Researcher: The target is 1-acyl-sn-glycerol-3-phosphate acyltransferase from Fusobacterium: MIRELFYGSVVKFLCHFIIGREVEGKEILPEKGPAILIANHNSHLDALMILSLFPRNQIRNIYAVGAKDYFFRNPILSFFSKHFIGVIPLDRKVKKEEILNPIYTAIEEGKILLIFPEGTRNLKGTISPFKNGISKIAQKYPELAFYPIVLSGLRRVLAKNEKIMVPFISHIYIKPAEFYHSERHEFMDRIFQIFSQQLEHEKNM

The starting nanobody, numbered sequentially along its chain, is: EVQLVESGGGVVQPGGSLRLSCVASRIISRLGNMAWYRQTPGNQRDWLATIFKNNRIVYADSVKGRFTVSRDNAKNTVYLQMNSLRPEDTALYYCRDTKRDYWGQGTLVTVSS

This is the structural model for those sequences.
Amino acid sequence: MIRELFYGSVVKFLCHFIIGREVEGKEILPEKGPAILIANHNSHLDALMILSLFPRNQIRNIYAVGAKDYFFRNPILSFFSKHFIGVIPLDRKVKKEEILNPIYTAIEEGKILLIFPEGTRNLKGTISPFKNGISKIAQKYPELAFYPIVLSGLRRVLAKNEKIMVPFISHIYIKPAEFYHSERHEFMDRIFQIFSQQLEHEKNM
Amino acid sequence: EVQLVESGGGVVQPGGSLRLSCVASRIISRLGNMAWYRQTPGNQRDWLATIFKNNRIVYADSVKGRFTVSRDNAKNTVYLQMNSLRPEDTALYYCRDTKRDYWGQGTLVTVSS
Repeated sequence: MIRELFYGSVVKFLCHFIIGREVEGKEILPEKGPAILIANHNSHLDALMILSLFPRNQIRNIYAVGAKDYFFRNPILSFFSKHFIGVIPLDRKVKKEEILNPIYTAIEEGKILLIFPEGTRNLKGTISPFKNGISKIAQKYPELAFYPIVLSGLRRVLAKNEKIMVPFISHIYIKPAEFYHSERHEFMDRIFQIFSQQLEHEKNM
Repeated sequence: EVQLVESGGGVVQPGGSLRLSCVASRIISRLGNMAWYRQTPGNQRDWLATIFKNNRIVYADSVKGRFTVSRDNAKNTVYLQMNSLRPEDTALYYCRDTKRDYWGQGTLVTVSS
């Protein structure tokens, strides 16, 4: 209830003041969960922009996944994260095998989950626990569709010396669903390749 | 303790049909997402289909259109209807409780003339 009203109001507010979401592939988005949306980072605004792409009546089934020690630091932020944004906390201080349990529960409940893989070292370095978690989820649920959502970042539509409010454009590319096949590293490589190719294509445009 | 028991396997000719059942023990307070897998000797288990708690069903491409999954929550049972069977469908078939990662013992399906 509160989230439906918030996203109804927030969607109108964001669209009016932030302006340009150039969205490619919106029709690809899942109509029904469970499903995973994987987006390159980096802000609370990104989560709101992505979640607002869904119909208002679906918002109860869509959650972002976020670090508990960041989104739930104090009572005010905890209330906002839980009841307005719709964040499922991940507690990185629990046992390794228990970290993903809230995600497994949400998948069993048929939720659509937005996950932002944290930045990590290159493919030859240590993979962060969050990236490891994505491949582990995929391995556990071979039927689960993973939708890459590539954000090319915010950029100003108008020059900084303009008199009016400088709007931001976020380019959102929704890619076809990916499924786990046989190897966790192979799955993650396919996901990263999709992000890399789209972002490289954007640079060359 | 969760116990899954598959049944309904047997020998069938190519083009034939079989219906497999997977019964879950009453210890489970409710049936969650359930999946079907199969395994040939010397190979890893292949995922075939999953039925979600909300009754949405997803099939692997290899069996889409030939296999159908259903559930009966009153009986704590999941079914796999297999049609247009081929010799390559010969395998040991398993059901799985995906959240708890429990597996049944398997039921053998043999497709041969």

Modeller: All structures and outcomes here are model predictions, untested by experiment.

Researcher: What does F52H do, in the binder's CDR2?

Modeller: It scores below the starting design, our reference for now. Histidine is smaller and more polar than phenylalanine, but neither design has a reliable placement on the target, so no contact explains the drop.

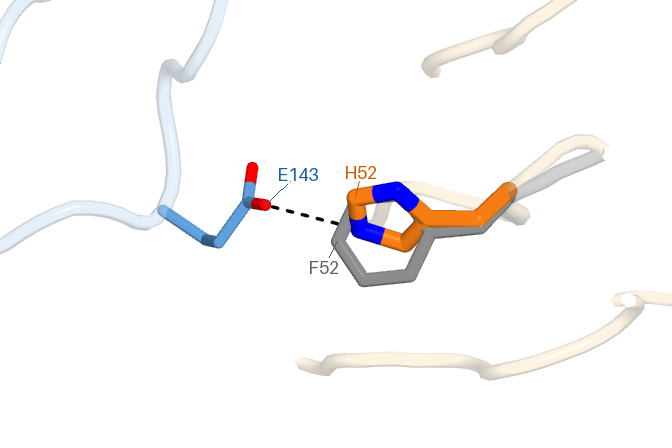
F52H near the target's Glu143, with the old binder overlaid on the new pose; close-ups show the old side chain gray, the new one orange and target residues blue. Throughout, dashed lines are the polar contacts of just the one model drawn; the text goes by what most predictions agree on, which may be fewer bonds.

Researcher: And N33V+V58E, in CDR1 and CDR2?

Modeller: Predicted affinity decreases. Position 33 trades an amide for a hydrophobic branch, while position 58 gains a negative charge. The binding mode stays uncertain, and the two effects can't be separated.

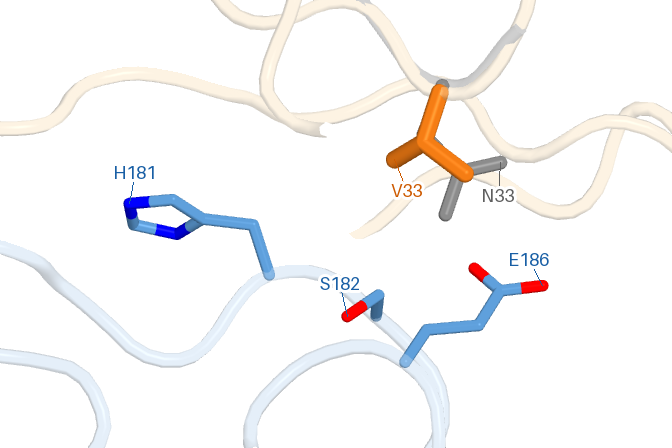
N33V with the target's His181, Ser182 and Glu186, the old binder overlaid on the new pose.

Researcher: What about changing only position 58, with V58N?

Modeller: That also scores below the reference. Both variants with a polar replacement for Val58 fall short, though the docking is too uncertain to say why.

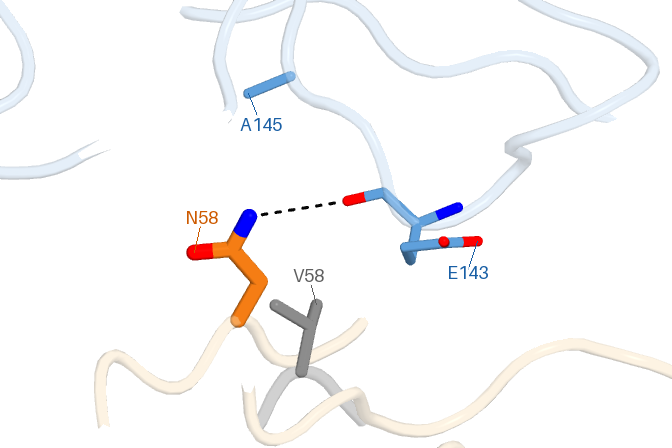
V58N with the target's Glu143 and Ala145.

Researcher: How does N33D fare?

Modeller: Predicted affinity decreases. Aspartate keeps roughly the shape of asparagine, but is negatively charged and cannot donate a side-chain hydrogen bond. There is no dependable structure to link that to the outcome.

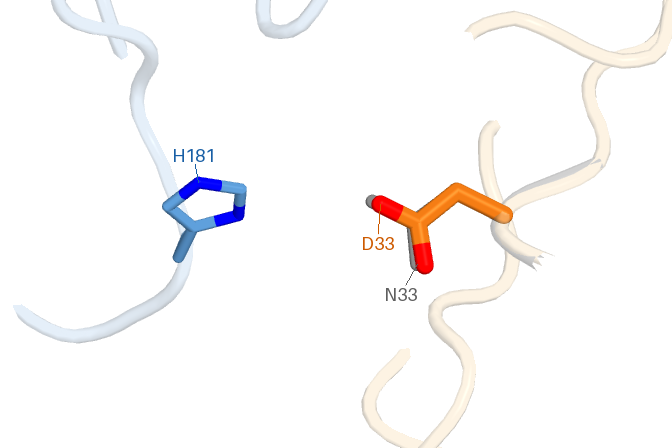
N33D with the target's His181, the old binder overlaid on the new pose.

Researcher: Does R96K, in CDR3, make a difference?

Modeller: It scores about level with the reference, so Arg96 stays. The positive charge is preserved, and the binder's position remains unresolved.

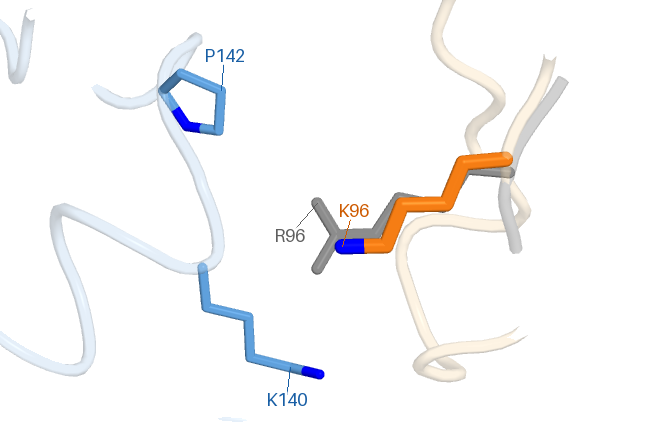
R96K with the target's Lys140 and Pro142.

Researcher: What happens with R56I+K99F?

Modeller: The variant scores below the reference. Positive charges in CDR2 and CDR3 give way to hydrophobic groups, without yielding a credible complex. Neither mutation can be singled out.

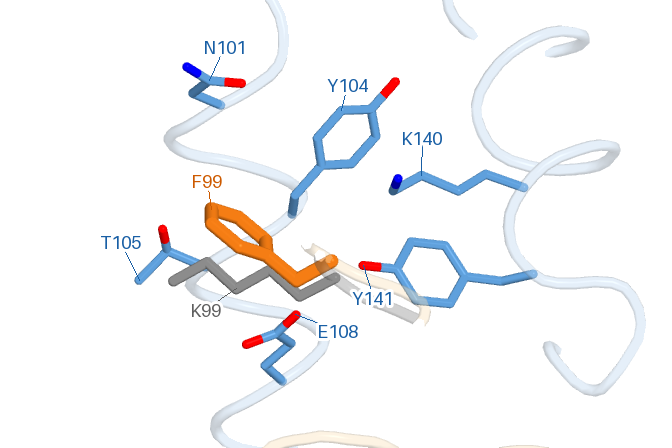
K99F with target residues including Tyr104, Glu108, Lys140 and Tyr141.

Researcher: And K99I alone?

Modeller: Predicted affinity decreases, and the binder still has no settled position. Simply replacing Lys99 with something hydrophobic is not enough.

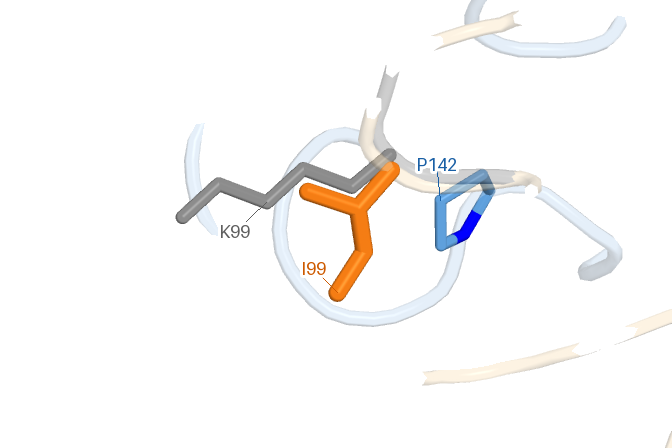
K99I with the target's Pro142, the old binder overlaid on the new pose.

Researcher: What does an aromatic ring do in CDR1, with N33F?

Modeller: It scores below the reference. Phenylalanine adds bulk and removes the amide's hydrogen-bonding groups, but the model is too unsure of the interface to tell whether either matters.

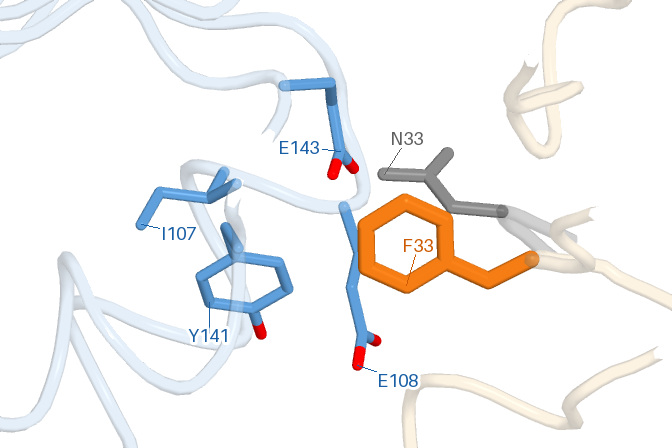
N33F with the target's Ile107, Glu108, Tyr141 and Glu143.

Researcher: How about K99L?

Modeller: Predicted affinity increases, and this becomes the reference. The binder now has a well-defined placement. Its Leu99 rests against the target's helical residues Tyr104 and Glu108, with a backbone hydrogen bond to Glu108. Since isoleucine didn't help, shape probably matters: leucine branches farther from the backbone and may fit this surface more easily.

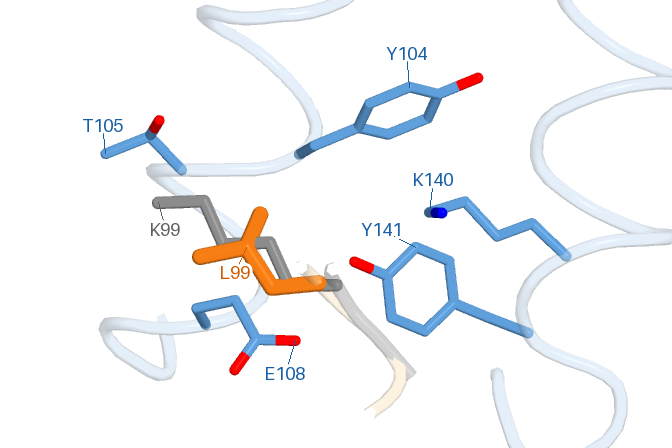
K99L with target residues including Tyr104, Glu108, Lys140 and Tyr141.

Researcher: With Leu99 in place, what does R56Q do?

Modeller: It scores far below the reference. The binder's Arg56 hydrogen-bonds to the target's backbone at Lys32, Gly33 and Pro34, and with glutamine the whole placement becomes uncertain. The shorter, neutral side chain may be unable to supply an anchor that this design depends on.

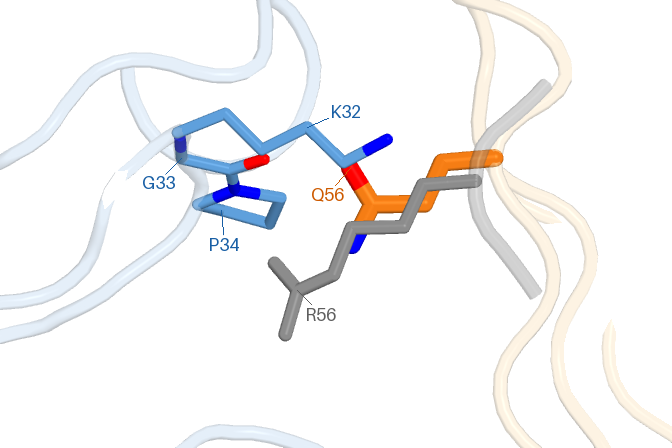
R56Q with the target's Lys32, Gly33 and Pro34.

Researcher: And R96Y?

Modeller: Predicted affinity decreases sharply. The binder's Arg96 hydrogen-bonds to the backbone of the target's Lys140, despite lying near that lysine's positive charge. Tyrosine removes the like-charge pairing, yet the defined complex is lost. I infer that a long, flexible donor is worth more here than relief from repulsion, which also fits lysine's earlier neutral result.

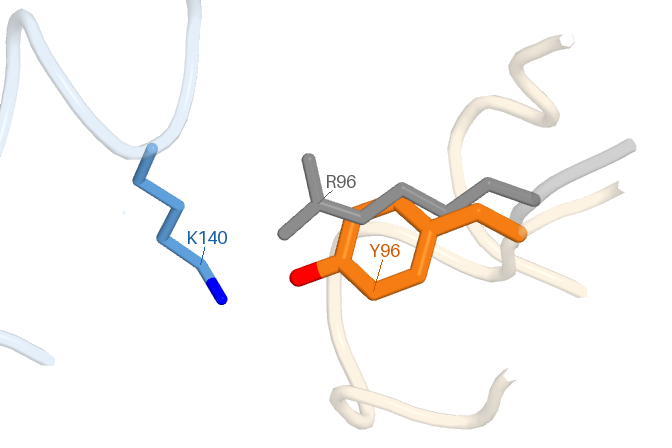
R96Y with the target's Lys140.

Researcher: What about D101N, also in CDR3?

Modeller: That scores far below the reference too, and the docking becomes unreliable. The binder's Asp101 only grazes the target's Lys140, so direct contact hardly explains such a drop. Its charge might offset the nearby positive groups or help shape the loop.

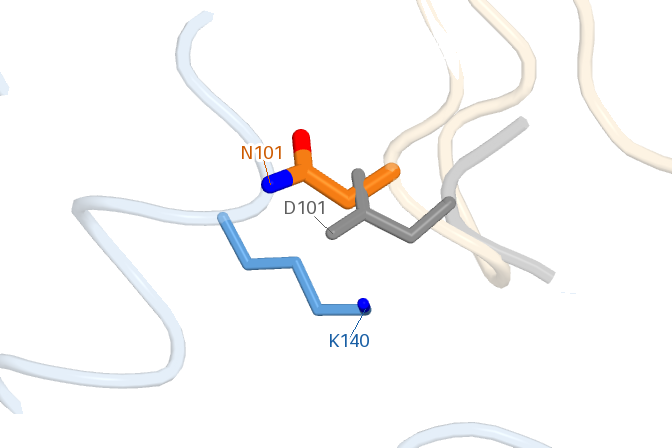
D101N with the target's Lys140.

Researcher: How does a small side chain do at 56, with R56S?

Modeller: There is a large decrease in predicted affinity. As with glutamine, no clear binding mode survives. Serine is probably too short to replace arginine's bonds to the target's backbone from Lys32 to Pro34.

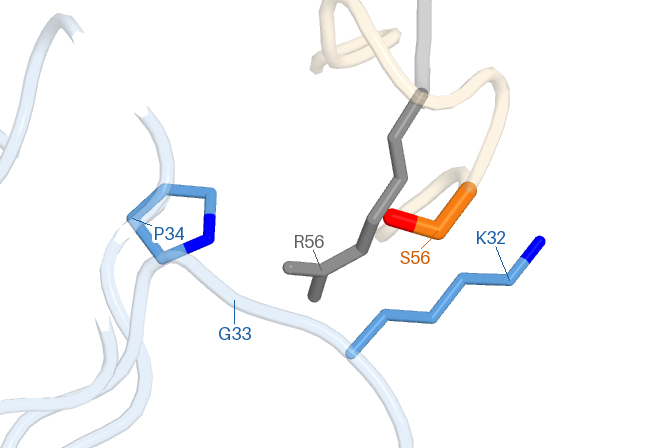
R56S with the target's Lys32, Gly33 and Pro34.

Researcher: What does N33S give?

Modeller: It scores above the reference and is carried forward. The binder's Asn33 leans on the target's Glu108 and hydrogen-bonds to it through both backbone and side chain. Serine keeps that bonding but gives up the packing, and the binder's Leu99 loses its backbone bond to Glu108, so the contacts don't explain the gain. A compact donor may simply suit this carboxylate. Valine, aspartate and phenylalanine lack a side-chain donor, though they appear only in the earlier, poorly placed designs.

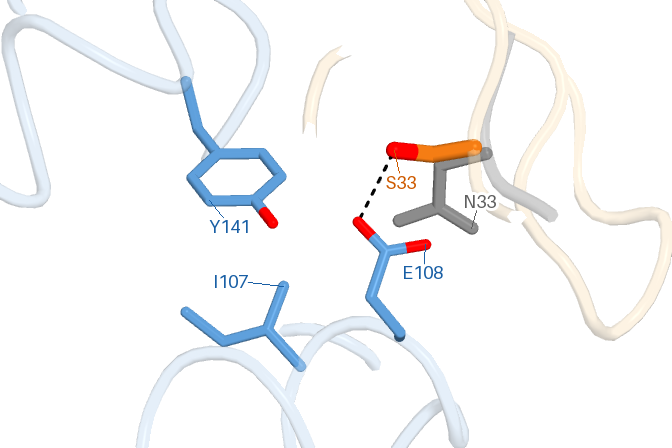
N33S with the target's Ile107, Glu108 and Tyr141.

Researcher: And F52Y?

Modeller: Predicted affinity increases, making this the reference. The binder's Phe52 lies against the target's loop residues Pro34 and Glu143. Tyrosine preserves that packing and adds a hydrogen bond to Glu143, the likely source of the gain. Histidine can donate too, but may lack the reach, and its result comes from the starting background.

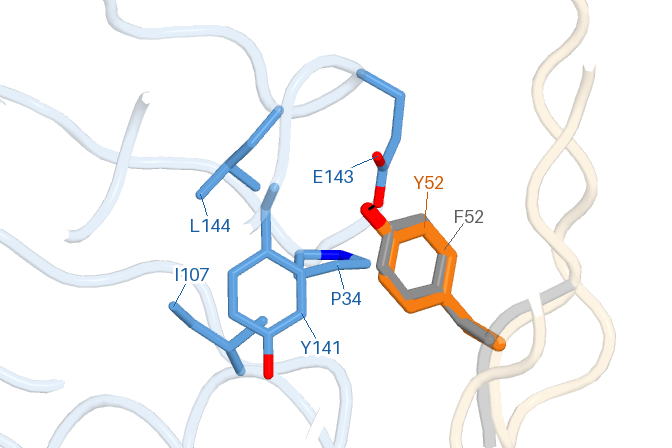
F52Y with target residues including Pro34, Tyr141 and Glu143.

Researcher: What comes of R56I+T98Q?

Modeller: The pair scores above the reference, and both mutations are kept. In CDR3, Gln98 retains threonine's backbone bond to the target's Lys140 and its packing against Tyr141. It stops packing against Lys140, but its longer side chain reaches Glu143 for a hydrogen bond.

The binder's Arg56, by now bonded only to the backbone of the target's Pro34, becomes an isoleucine that just brushes Gly33 and Pro34 there. The binder's Leu99 also loses its packing against the target's Tyr104. The added bonds to Glu143 may make the arginine anchor dispensable, but neither mutation is isolated, so the credit belongs to the pair.

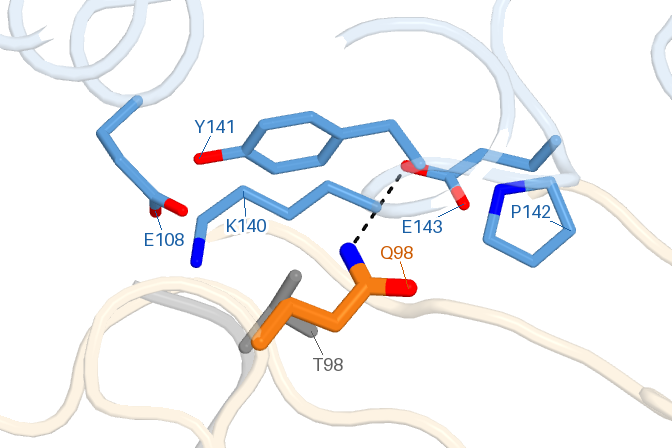
T98Q with target residues including Lys140, Tyr141 and Glu143.

Researcher: How does Y52I+L99F compare?

Modeller: Predicted affinity decreases. The binder's Ile52 still meets the target's Pro34, but loses tyrosine's packing and hydrogen bond with Glu143. Like leucine in the reference, the binder's Phe99 sits against the target's Glu108 and bonds through its backbone to Lys140, and it also reaches Tyr104. Losing Glu143 plausibly outweighs that extra contact, although phenylalanine could carry a cost of its own.

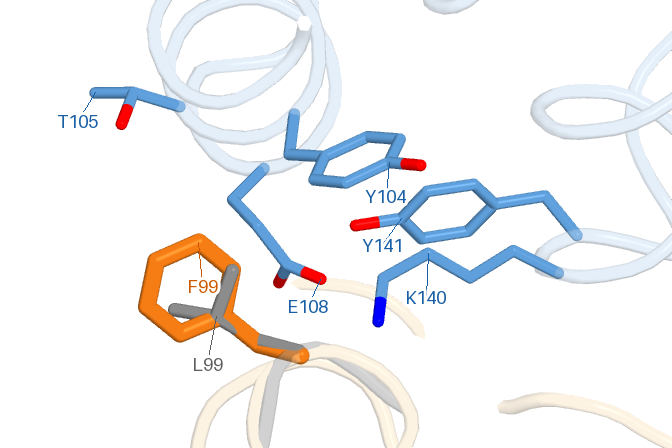
L99F with target residues including Tyr104, Glu108 and Lys140.

Researcher: And I56L+Q98L?

Modeller: It scores far below the reference. The binder's Leu56 makes the same faint contact as isoleucine. Its Leu98 keeps the backbone bond to the target's Lys140 and lies against Tyr141 and Pro142, but cannot hydrogen-bond to Glu143. The binder's Arg96 also loses its bond to the Lys140 backbone.

There are gains: the binder's Asn54 bonds to the backbone of the target's Gly33, and the binder's Leu99 returns to Tyr104. They don't compensate. I suspect the lost polar contacts, though the two mutations can't be disentangled.

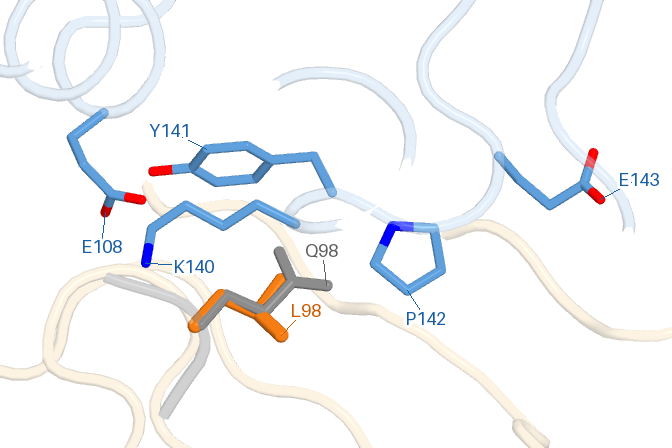
Q98L with target residues including Lys140, Tyr141, Pro142 and Glu143.

Researcher: Which design is best overall?

Modeller: The one carrying N33S+F52Y+R56I+T98Q+K99L. It scores far above the starting design and has a confidently predicted interface. Its sequence is: EVQLVESGGGVVQPGGSLRLSCVASRIISRLGSMAWYRQTPGNQRDWLATIYKNNIIVYADSVKGRFTVSRDNAKNTVYLQMNSLRPEDTALYYCRDQLRDYWGQGTLVTVSS

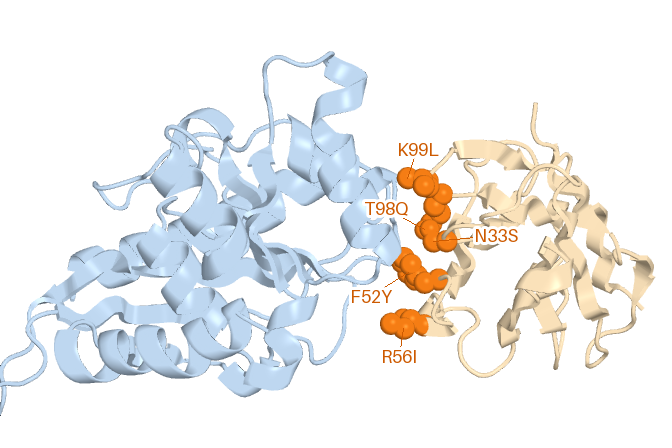
The final complex, with the target pale blue, the binder pale orange and side chains that differ from the start as orange spheres.

Researcher: So what does this target want from a binder?

Modeller: The predictions favor hydrogen-bond donors facing the target's Glu108 and Glu143, with well-fitted packing around them. At Glu108, that means a small donor, the binder's Ser33, and leucine at binder position 99. Glu143 takes hydrogen bonds from the binder's Thr50, Tyr52 and Gln98, while Val58 and the framework residue Trp47 lie against it. Tyrosine suits position 52 because its ring also covers the target's Pro34.

The backbone of the target's Lys140 is another anchor, bonded by the binder's Arg96 and the main chain at 98 and 99. The predictions favor keeping that arginine and the negative charge of the binder's Asp101, even though the aspartate makes little direct contact. Binder position 56 appears to depend on context: arginine far outscores glutamine and serine in the earlier interface, while isoleucine is accepted alongside Tyr52 and Gln98.

They argue against bulky or acidic side chains at binder position 33 and polar ones at 58, though that evidence comes from uncertain structures, and against treating hydrophobic residues at 99 as interchangeable. Above all, avoid trading the donors around the target's Lys140 and Glu143 for hydrophobic bulk, since those variants have lower predicted affinity even where they gain packing.